# Fitting a nanobody to the helical face of an ABM domain protein

How do you grip a surface that offers so few side chains to hold? On this ABM domain-containing protein from Gammaproteobacteria, the site was a helical stretch with glycine and serines in the middle, acidic residues at one end and an isoleucine at the other. A binder had to cover that low, partly polar surface while accommodating the charges around it.

Target sequence: MDFIVVVTFETTPDNHGEARQVLDEYIGSFLSIQPGFIDSRLNEREDRGGYLHFARWRNEADFRAFAEKAKNHPLLPKIRQFDASATFYQAVRHYTGPAVD

Starting nanobody (VHH): QVQLVESGGGLVQAGGSLRLSCAASGRIFNILIMGWFRQAPGKEREFVAVVLISLGETDYAHSVKGRFTISRDNAKNTVYLQMNSLKPEDTAVYYCAVHLLNSSGNYKFYWGQGTQVTVSS

Predicted complex (target, then binder):
Amino acid sequence: MDFIVVVTFETTPDNHGEARQVLDEYIGSFLSIQPGFIDSRLNEREDRGGYLHFARWRNEADFRAFAEKAKNHPLLPKIRQFDASATFYQAVRHYTGPAVD
Amino acid sequence: QVQLVESGGGLVQAGGSLRLSCAASGRIFNILIMGWFRQAPGKEREFVAVVLISLGETDYAHSVKGRFTISRDNAKNTVYLQMNSLKPEDTAVYYCAVHLLNSSGNYKFYWGQGTQVTVSS
């Protein structure tokens, strides 16, 4: 079953747009090519005060290898300015609706 | 529709060199990265080298850094992979790939057909 990483980000009106651009670059150019990355969704909070990134990894070991590589990534200091907070999960069940099948 | 066409693969002895080309055509705007992945028999596809299109910066897998060089011809929407000091471990099908924003607002990978590189000892 997938290893799930959820990261929340806090933004202000002044930096909300910049945060999206930084996250798109980091996710799309670096995270998405890592061994074991499956896919993710970047979600904008309804009040536009932040983002939620929901990522699926093949396993925890692949994520940990990524995390070691990421320590020196040039965008990481900028990402930290958005109060990034990570929470980790093991996937237990997937549900689909009738319109999919 | 995005189309990617690779060329330049082949058989080469260890220590030799090859140069791969990939030309992109069709709906190729909003590209975030363009580059190369490879897949050896019985293994998963792995990252080799990419160009960050907006900044022109490059990134490499640790296993190829210093031996492989990616470059881009902006006028032709083409990337090249110069592969030097080739090792038998480099034997794989090499795929060109782009990560671009589709009409539904999602970034997706699009892949070429692949070109075989075989490095004999």

Every structure here was computed, and every binding outcome is a prediction drawn from a modelled interface, with nothing measured. Numbering runs sequentially along each chain and follows no antibody scheme.

In the starting model, the nanobody's CDR1 residues Leu32 and Ile33 lay against target Gly28 and Ser29 respectively, with Leu52 of CDR2 also on Ser29. From CDR3, His99 reached target Gly28 and Ser32, and Phe109 covered target Ser32 and Ile33. The framework added Phe37 and Phe47 against that same isoleucine, plus a salt bridge from Glu44 to target Arg58. Each round was built on and compared with the parent, meaning the best design up to that point.

## CDR3 and the middle of the site

In round 1, variant V50K/H99F was predicted to behave as a severely compromised binder. The nanobody's His99 had rested on target Gly28, hydrogen bonding to its backbone and to target Ser32, while Val50 in CDR2 grazed target Ile33. The variant could not be placed reliably, so its contacts were unknown. Phenylalanine cannot make those hydrogen bonds, and lysine brought charge toward a hydrophobic spot, so either could have been responsible.

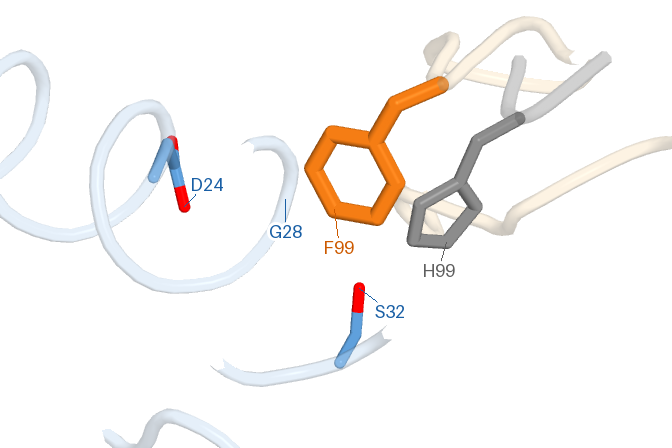
H99F near target Asp24, Gly28 and Ser32, with the old side chain gray, the new one orange and target residues blue. Only one of the repeated predictions is pictured each time, with dashes for its possible hydrogen bonds; a bond that most other predictions lack is treated as absent in the text.

If round 2's Y107I and F109M were made, the model suggested, binding would be much weaker. Both removed CDR3 aromatics: Tyr107 had brushed target Asp24, and Phe109 had lain across target Ser32 and Ile33. No dependable complex emerged. Methionine is hydrophobic too, but may have been a poor substitute for a flat, rigid ring.

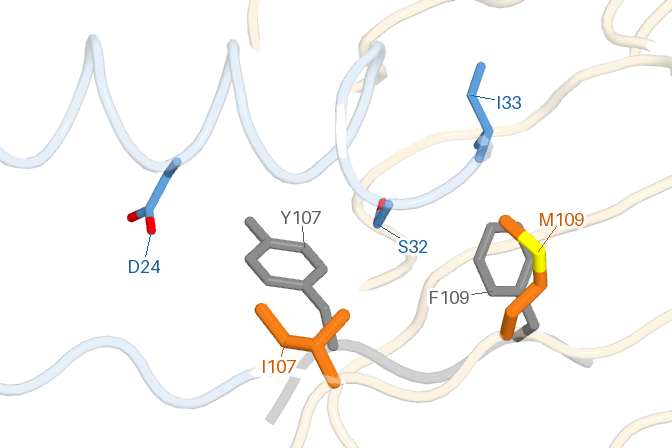
F109M and Y107I with target Asp24, Ser32 and Ile33.

Following Y107E and F109L in round 3, predicted affinity decreased sharply, again without a trustworthy binding mode. Leucine offered less surface to cover target Ser32 and Ile33, and glutamate would have put a negative charge near target Asp24.

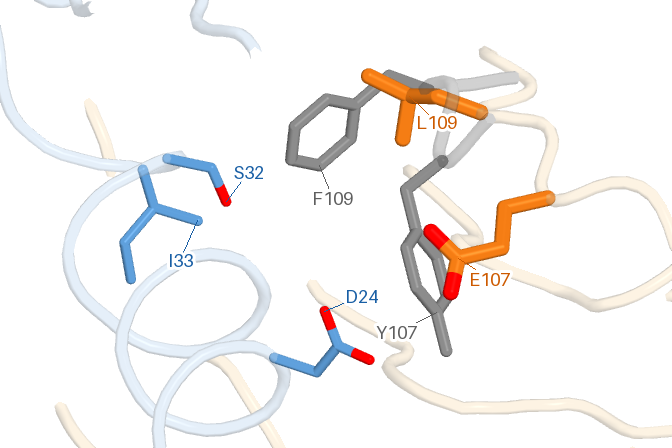
F109L and Y107E placed on the parent's pose, with target Asp24, Ser32 and Ile33.

The computed outcome of round 4, Y107D with F109M, was a large loss of binding. This repeated round 2 with aspartate at binder position 107, and the placement stayed uncertain. Like-charge repulsion from target Asp24 was plausible, but the shared loss of the nanobody's Phe109 could have explained both results.

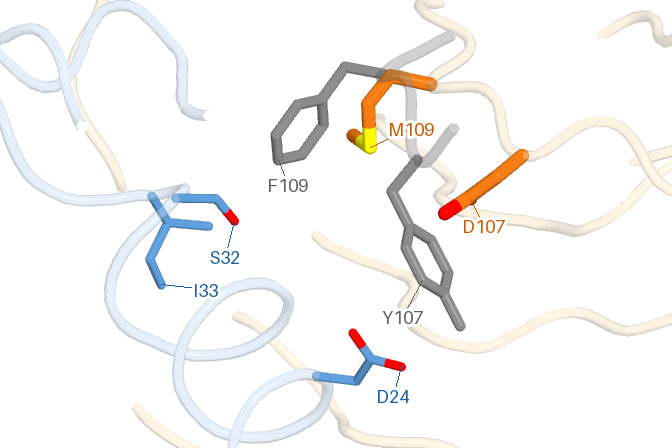
F109M and Y107D laid over the parent's pose, beside target Asp24, Ser32 and Ile33.

Round 5 combined I33K and F109I, and modelled engagement of the target waned drastically, leaving no credible pose. The nanobody's own Ile33 had sat against target Ser29, where a lysine might have been costly to shield from water. Binder position 109 also lost its ring again, this time with Tyr107 intact.

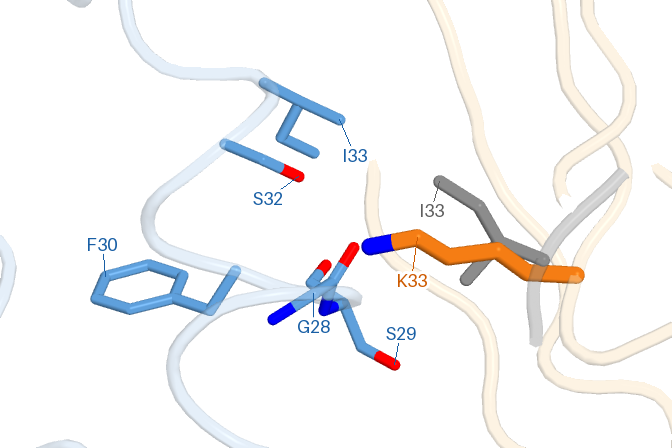
I33K overlaid on the parent's pose, with target Gly28, Ser29, Phe30, Ser32 and Ile33.

With L55F and H99W in round 6, predicted affinity fell steeply and the binding mode was unresolved. Leu55 in CDR2 had only skimmed target Glu25. Tryptophan can donate a hydrogen bond, but its larger ring probably could not reproduce the histidine's fit at target Gly28 and Ser32.

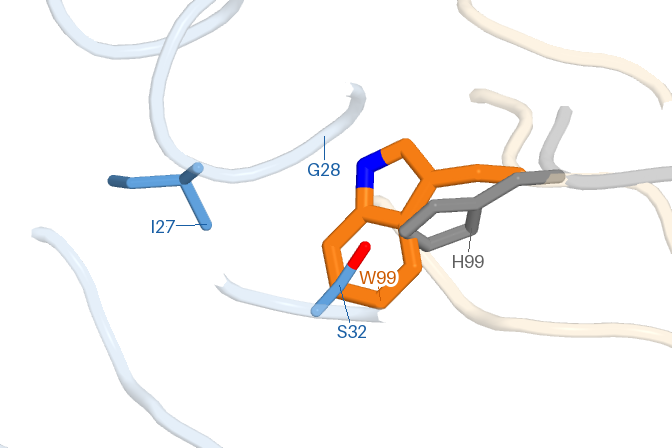
H99W beside target Ile27, Gly28 and Ser32.

Round 7's variant, L52F/H99R, also behaved as a far poorer binder in the prediction, with no reliable placement. Arginine has donors to spare, but is longer than histidine and charged. Phenylalanine, meanwhile, may have crowded target Ser29, where the nanobody's Leu52 had rested. The His99 replacements together suggested a need for a compact polar ring, although none was tested alone.

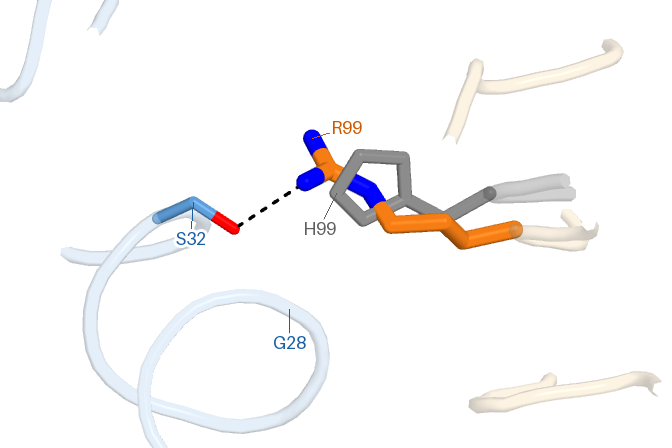
H99R next to target Gly28 and Ser32.

## CDR1 over target Gly28

If L32N and L55Y were made, as in round 8, binding would be expected to weaken plainly, though less drastically. The nanobody's Asn32 stayed against target Gly28 and added a hydrogen bond to its backbone, and Tyr55 made fuller contact with target Glu25 than leucine had. However, binder Phe109 lost its contact with target Ile33. The local gains may have come at the price of a poorer fit further along the site.

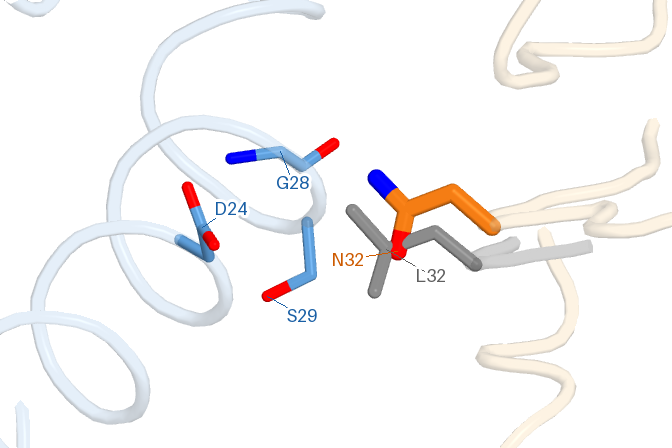
L32N with target Asp24, Gly28 and Ser29.

Predicted affinity following L32F and F109L in round 9 decreased greatly, and the complex could not be modelled with confidence. A phenylalanine over target Gly28 might have been too bulky, but the simultaneous loss of the ring at binder position 109 made that impossible to judge.

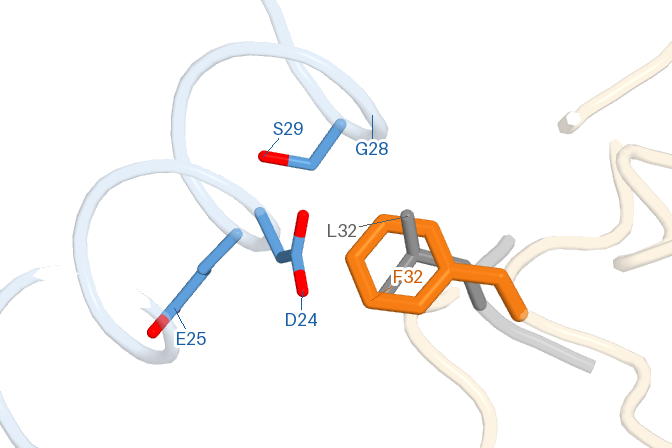
L32F among target Asp24, Glu25, Gly28 and Ser29.

For L32E with F109Q, round 10, the modelled outcome was a heavy loss of binding, with no convincing pose. Both changes made hydrophobic contact residues polar. Glutamate would have approached the target's acidic Asp24 and Glu25, and glutamine would have been a poor cover for target Ile33.

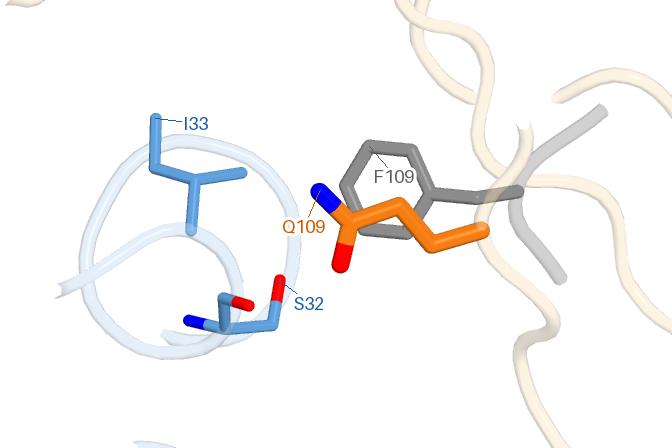
F109Q beside target Ser32 and Ile33.

In round 11, predicted engagement by the L32V/D59E variant waned clearly. The nanobody's Val32 still met target Gly28. In CDR2, Asp59 had lightly touched target Phe30 and Ile33, whereas Glu59 made no lasting contact. Either valine's shorter reach or the loss of those light contacts could have mattered.

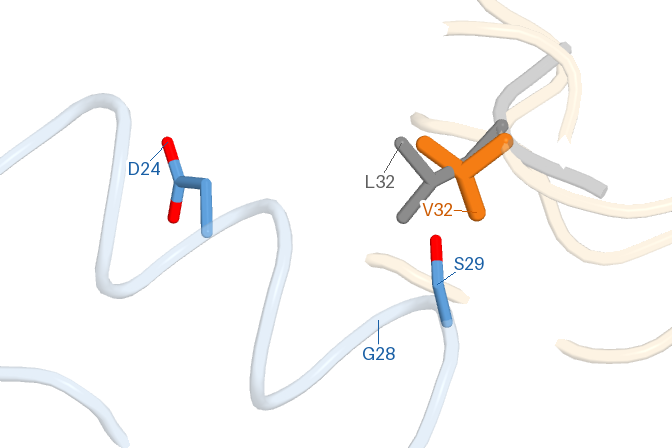
L32V with target Asp24, Gly28 and Ser29.

## CDR2 and the edges of the site

With L55F and F109R in round 12, computed affinity fell a long way and no pose was dependable. Arginine would have set a charge against target Ile33. Since the similarly bulky Tyr55 had still allowed a defined complex against target Glu25 in round 8, the change at binder position 109 was the likelier culprit. The starting design remained the parent.

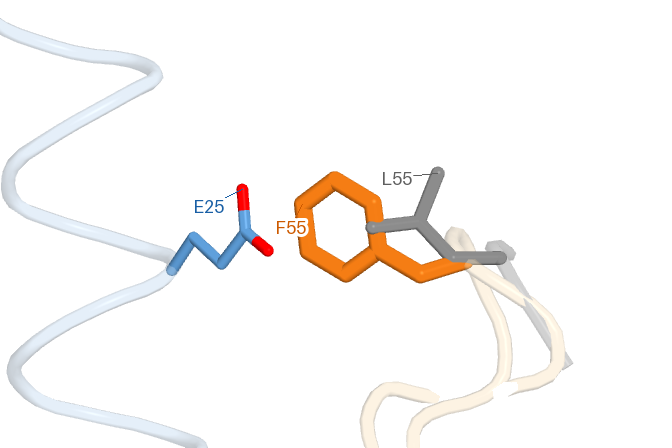
L55F superimposed on the parent's pose, near target Glu25.

Round 13's variant, L52V/S103D, was predicted to behave as an improved binder and became the parent. The nanobody's Val52 kept the contact with target Ser29, and nearby Ser54 gained a hydrogen bond to target Glu25. Position 103 in CDR3 had no regular contact before or after. The smaller valine may have let CDR2 settle closer, though an indirect effect of the aspartate could not be excluded.

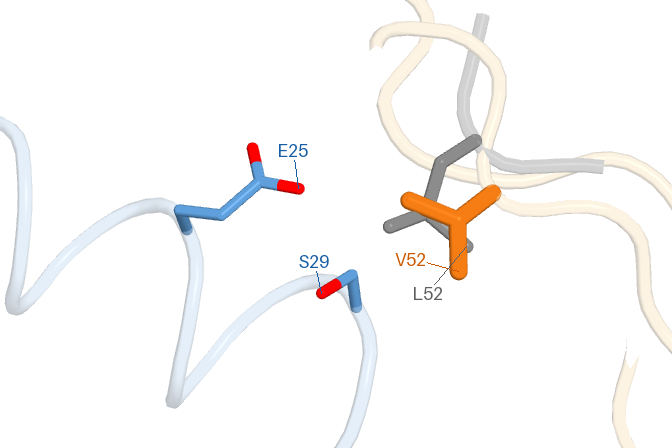
L52V with target Glu25 and Ser29.

If round 14's L55N and Y107F were made, predicted binding would be essentially untouched, so the parent was kept. The nanobody's Tyr107 by now lay properly against target Asp24, and phenylalanine did the same, suggesting that the hydroxyl was dispensable. Asn55 gave up the leucine's faint contact with target Glu25 at no evident cost.

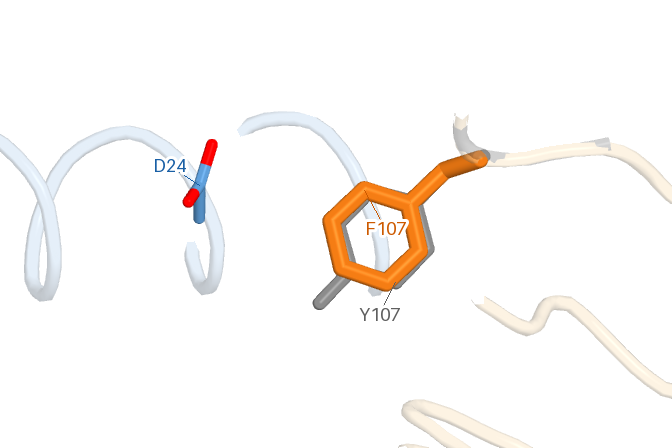
Y107F beside target Asp24.

Following I31V and E57M in round 15, modelled affinity increased, and both changes were carried forward. In CDR2, Glu57 had made no sustained contact, but Met57 reached Pro74 in a target loop. A flexible hydrophobic side chain suits a proline ring, so this was a plausible source of the gain. Binder position 31 stayed out of contact, although its neighbour Leu32 now also touched target Glu25, and the two changes were not separated.

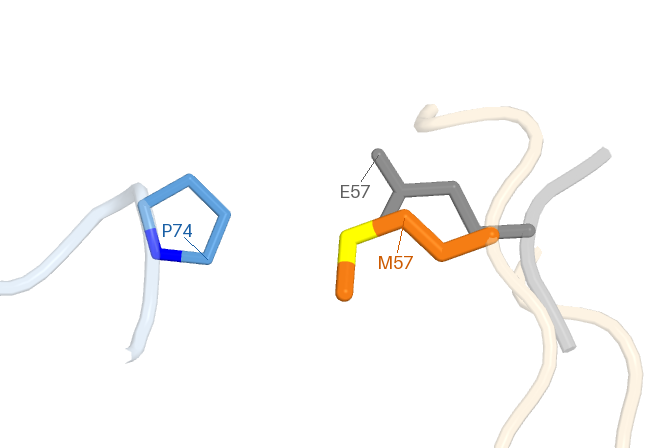
E57M with target Pro74.

The predicted outcome of I33S with S54N in round 16 was a major loss of binding, without a reliable pose. Serine removed most of the hydrophobic bulk that the nanobody's Ile33 had held against target Ser29. Asparagine could in principle still have hydrogen bonded to target Glu25, as binder Ser54 had, which made I33S the stronger suspect.

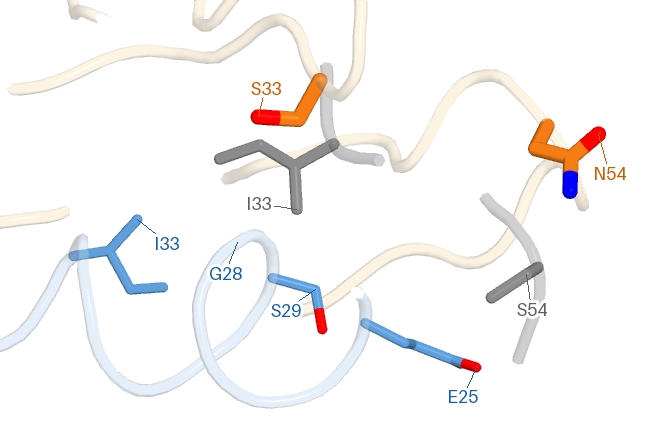
I33S and S54N with target Glu25, Gly28, Ser29 and Ile33.

In round 17, computed engagement by the N30G/S54R variant intensified, making it the new parent. Where the nanobody's Ser54 had offered a hydrogen bond, Arg54 lay along target Glu25 and formed a salt bridge with it. Binder Asp59 also gained a salt bridge to target Lys69, while binder Leu32 lost its contact with Glu25. Charge pairing was the natural inference, but Gly30, though out of contact like the asparagine before it, may have helped by changing how CDR1 bent.

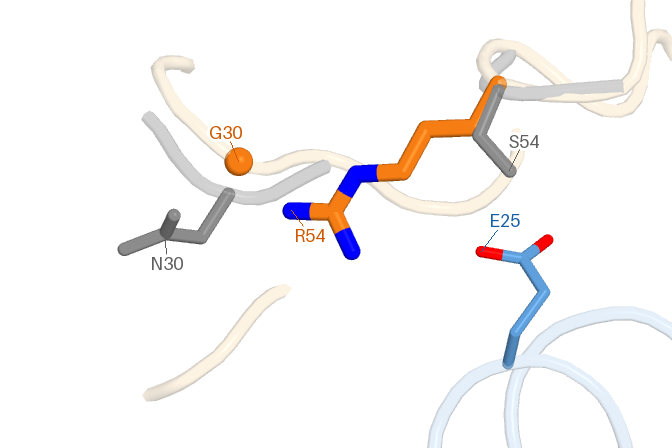
S54R and N30G, with target Glu25.

With S104D and K108R in round 18, predicted affinity stayed about where it was, and neither change was kept. These CDR3 positions made no persistent contact with the target in either form, consistent with the lack of effect.

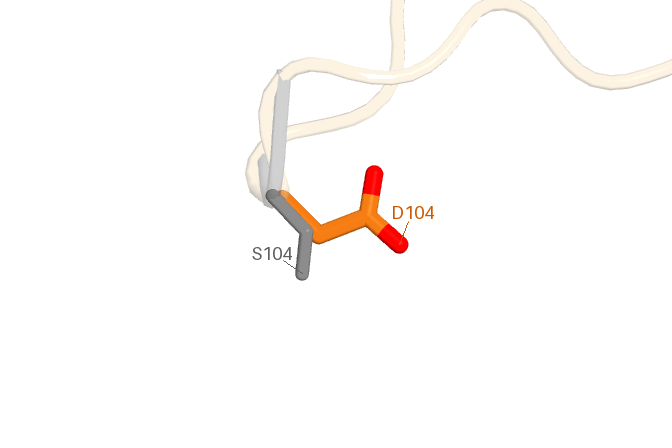
S104D, with no target residue near enough to be drawn.

## The whole interface

The best design was the round 17 variant, carrying N30G, I31V, L52V, S54R, E57M and S103D. It was predicted to bind far better than the start, with moderate confidence in the modelled interface.

Final sequence: QVQLVESGGGLVQAGGSLRLSCAASGRIFGVLIMGWFRQAPGKEREFVAVVVIRLGMTDYAHSVKGRFTISRDNAKNTVYLQMNSLKPEDTAVYYCAVHLLNDSGNYKFYWGQGTQVTVSS

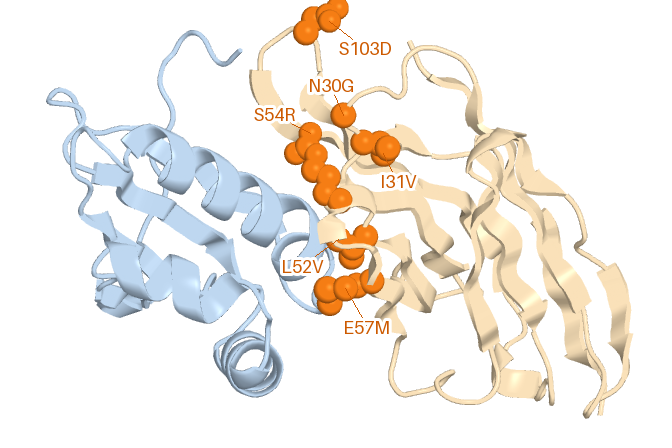
The final complex, with the target pale blue, the binder pale orange and side chains that differ from the start as orange spheres.

The predictions favored preserving the cover over the target's central stretch. That meant a compact, hydrogen-bonding His99 at target Gly28 and Ser32, with aliphatic Leu32, Ile33 and Val52 over target Gly28 and Ser29. Target Ile33 was best served by a hydrophobic surround of binder Phe37, Phe47, Val50 and Phe109. Every variant lacking His99, Phe109 or the nanobody's Ile33 was predicted to bind far worse, though each also carried a second change.

Around that centre, the predictions favored matching the target's side chains. Binder Arg54 paired with target Glu25, Asp59 with target Lys69, and Glu44 with target Arg58. Hydrophobic Met57 met target Pro74, Leu55 ended up against target Glu25 and Leu75, and either tyrosine or phenylalanine at binder position 107 served for target Asp24.

The predictions argued against bringing charge into the central contacts, enlarging the histidine, giving up the ring at binder position 109, or accepting a new hydrogen bond at the expense of existing packing. They favored keeping the centre snug and extending CDR2 toward the edges with complementary charge and hydrophobic reach.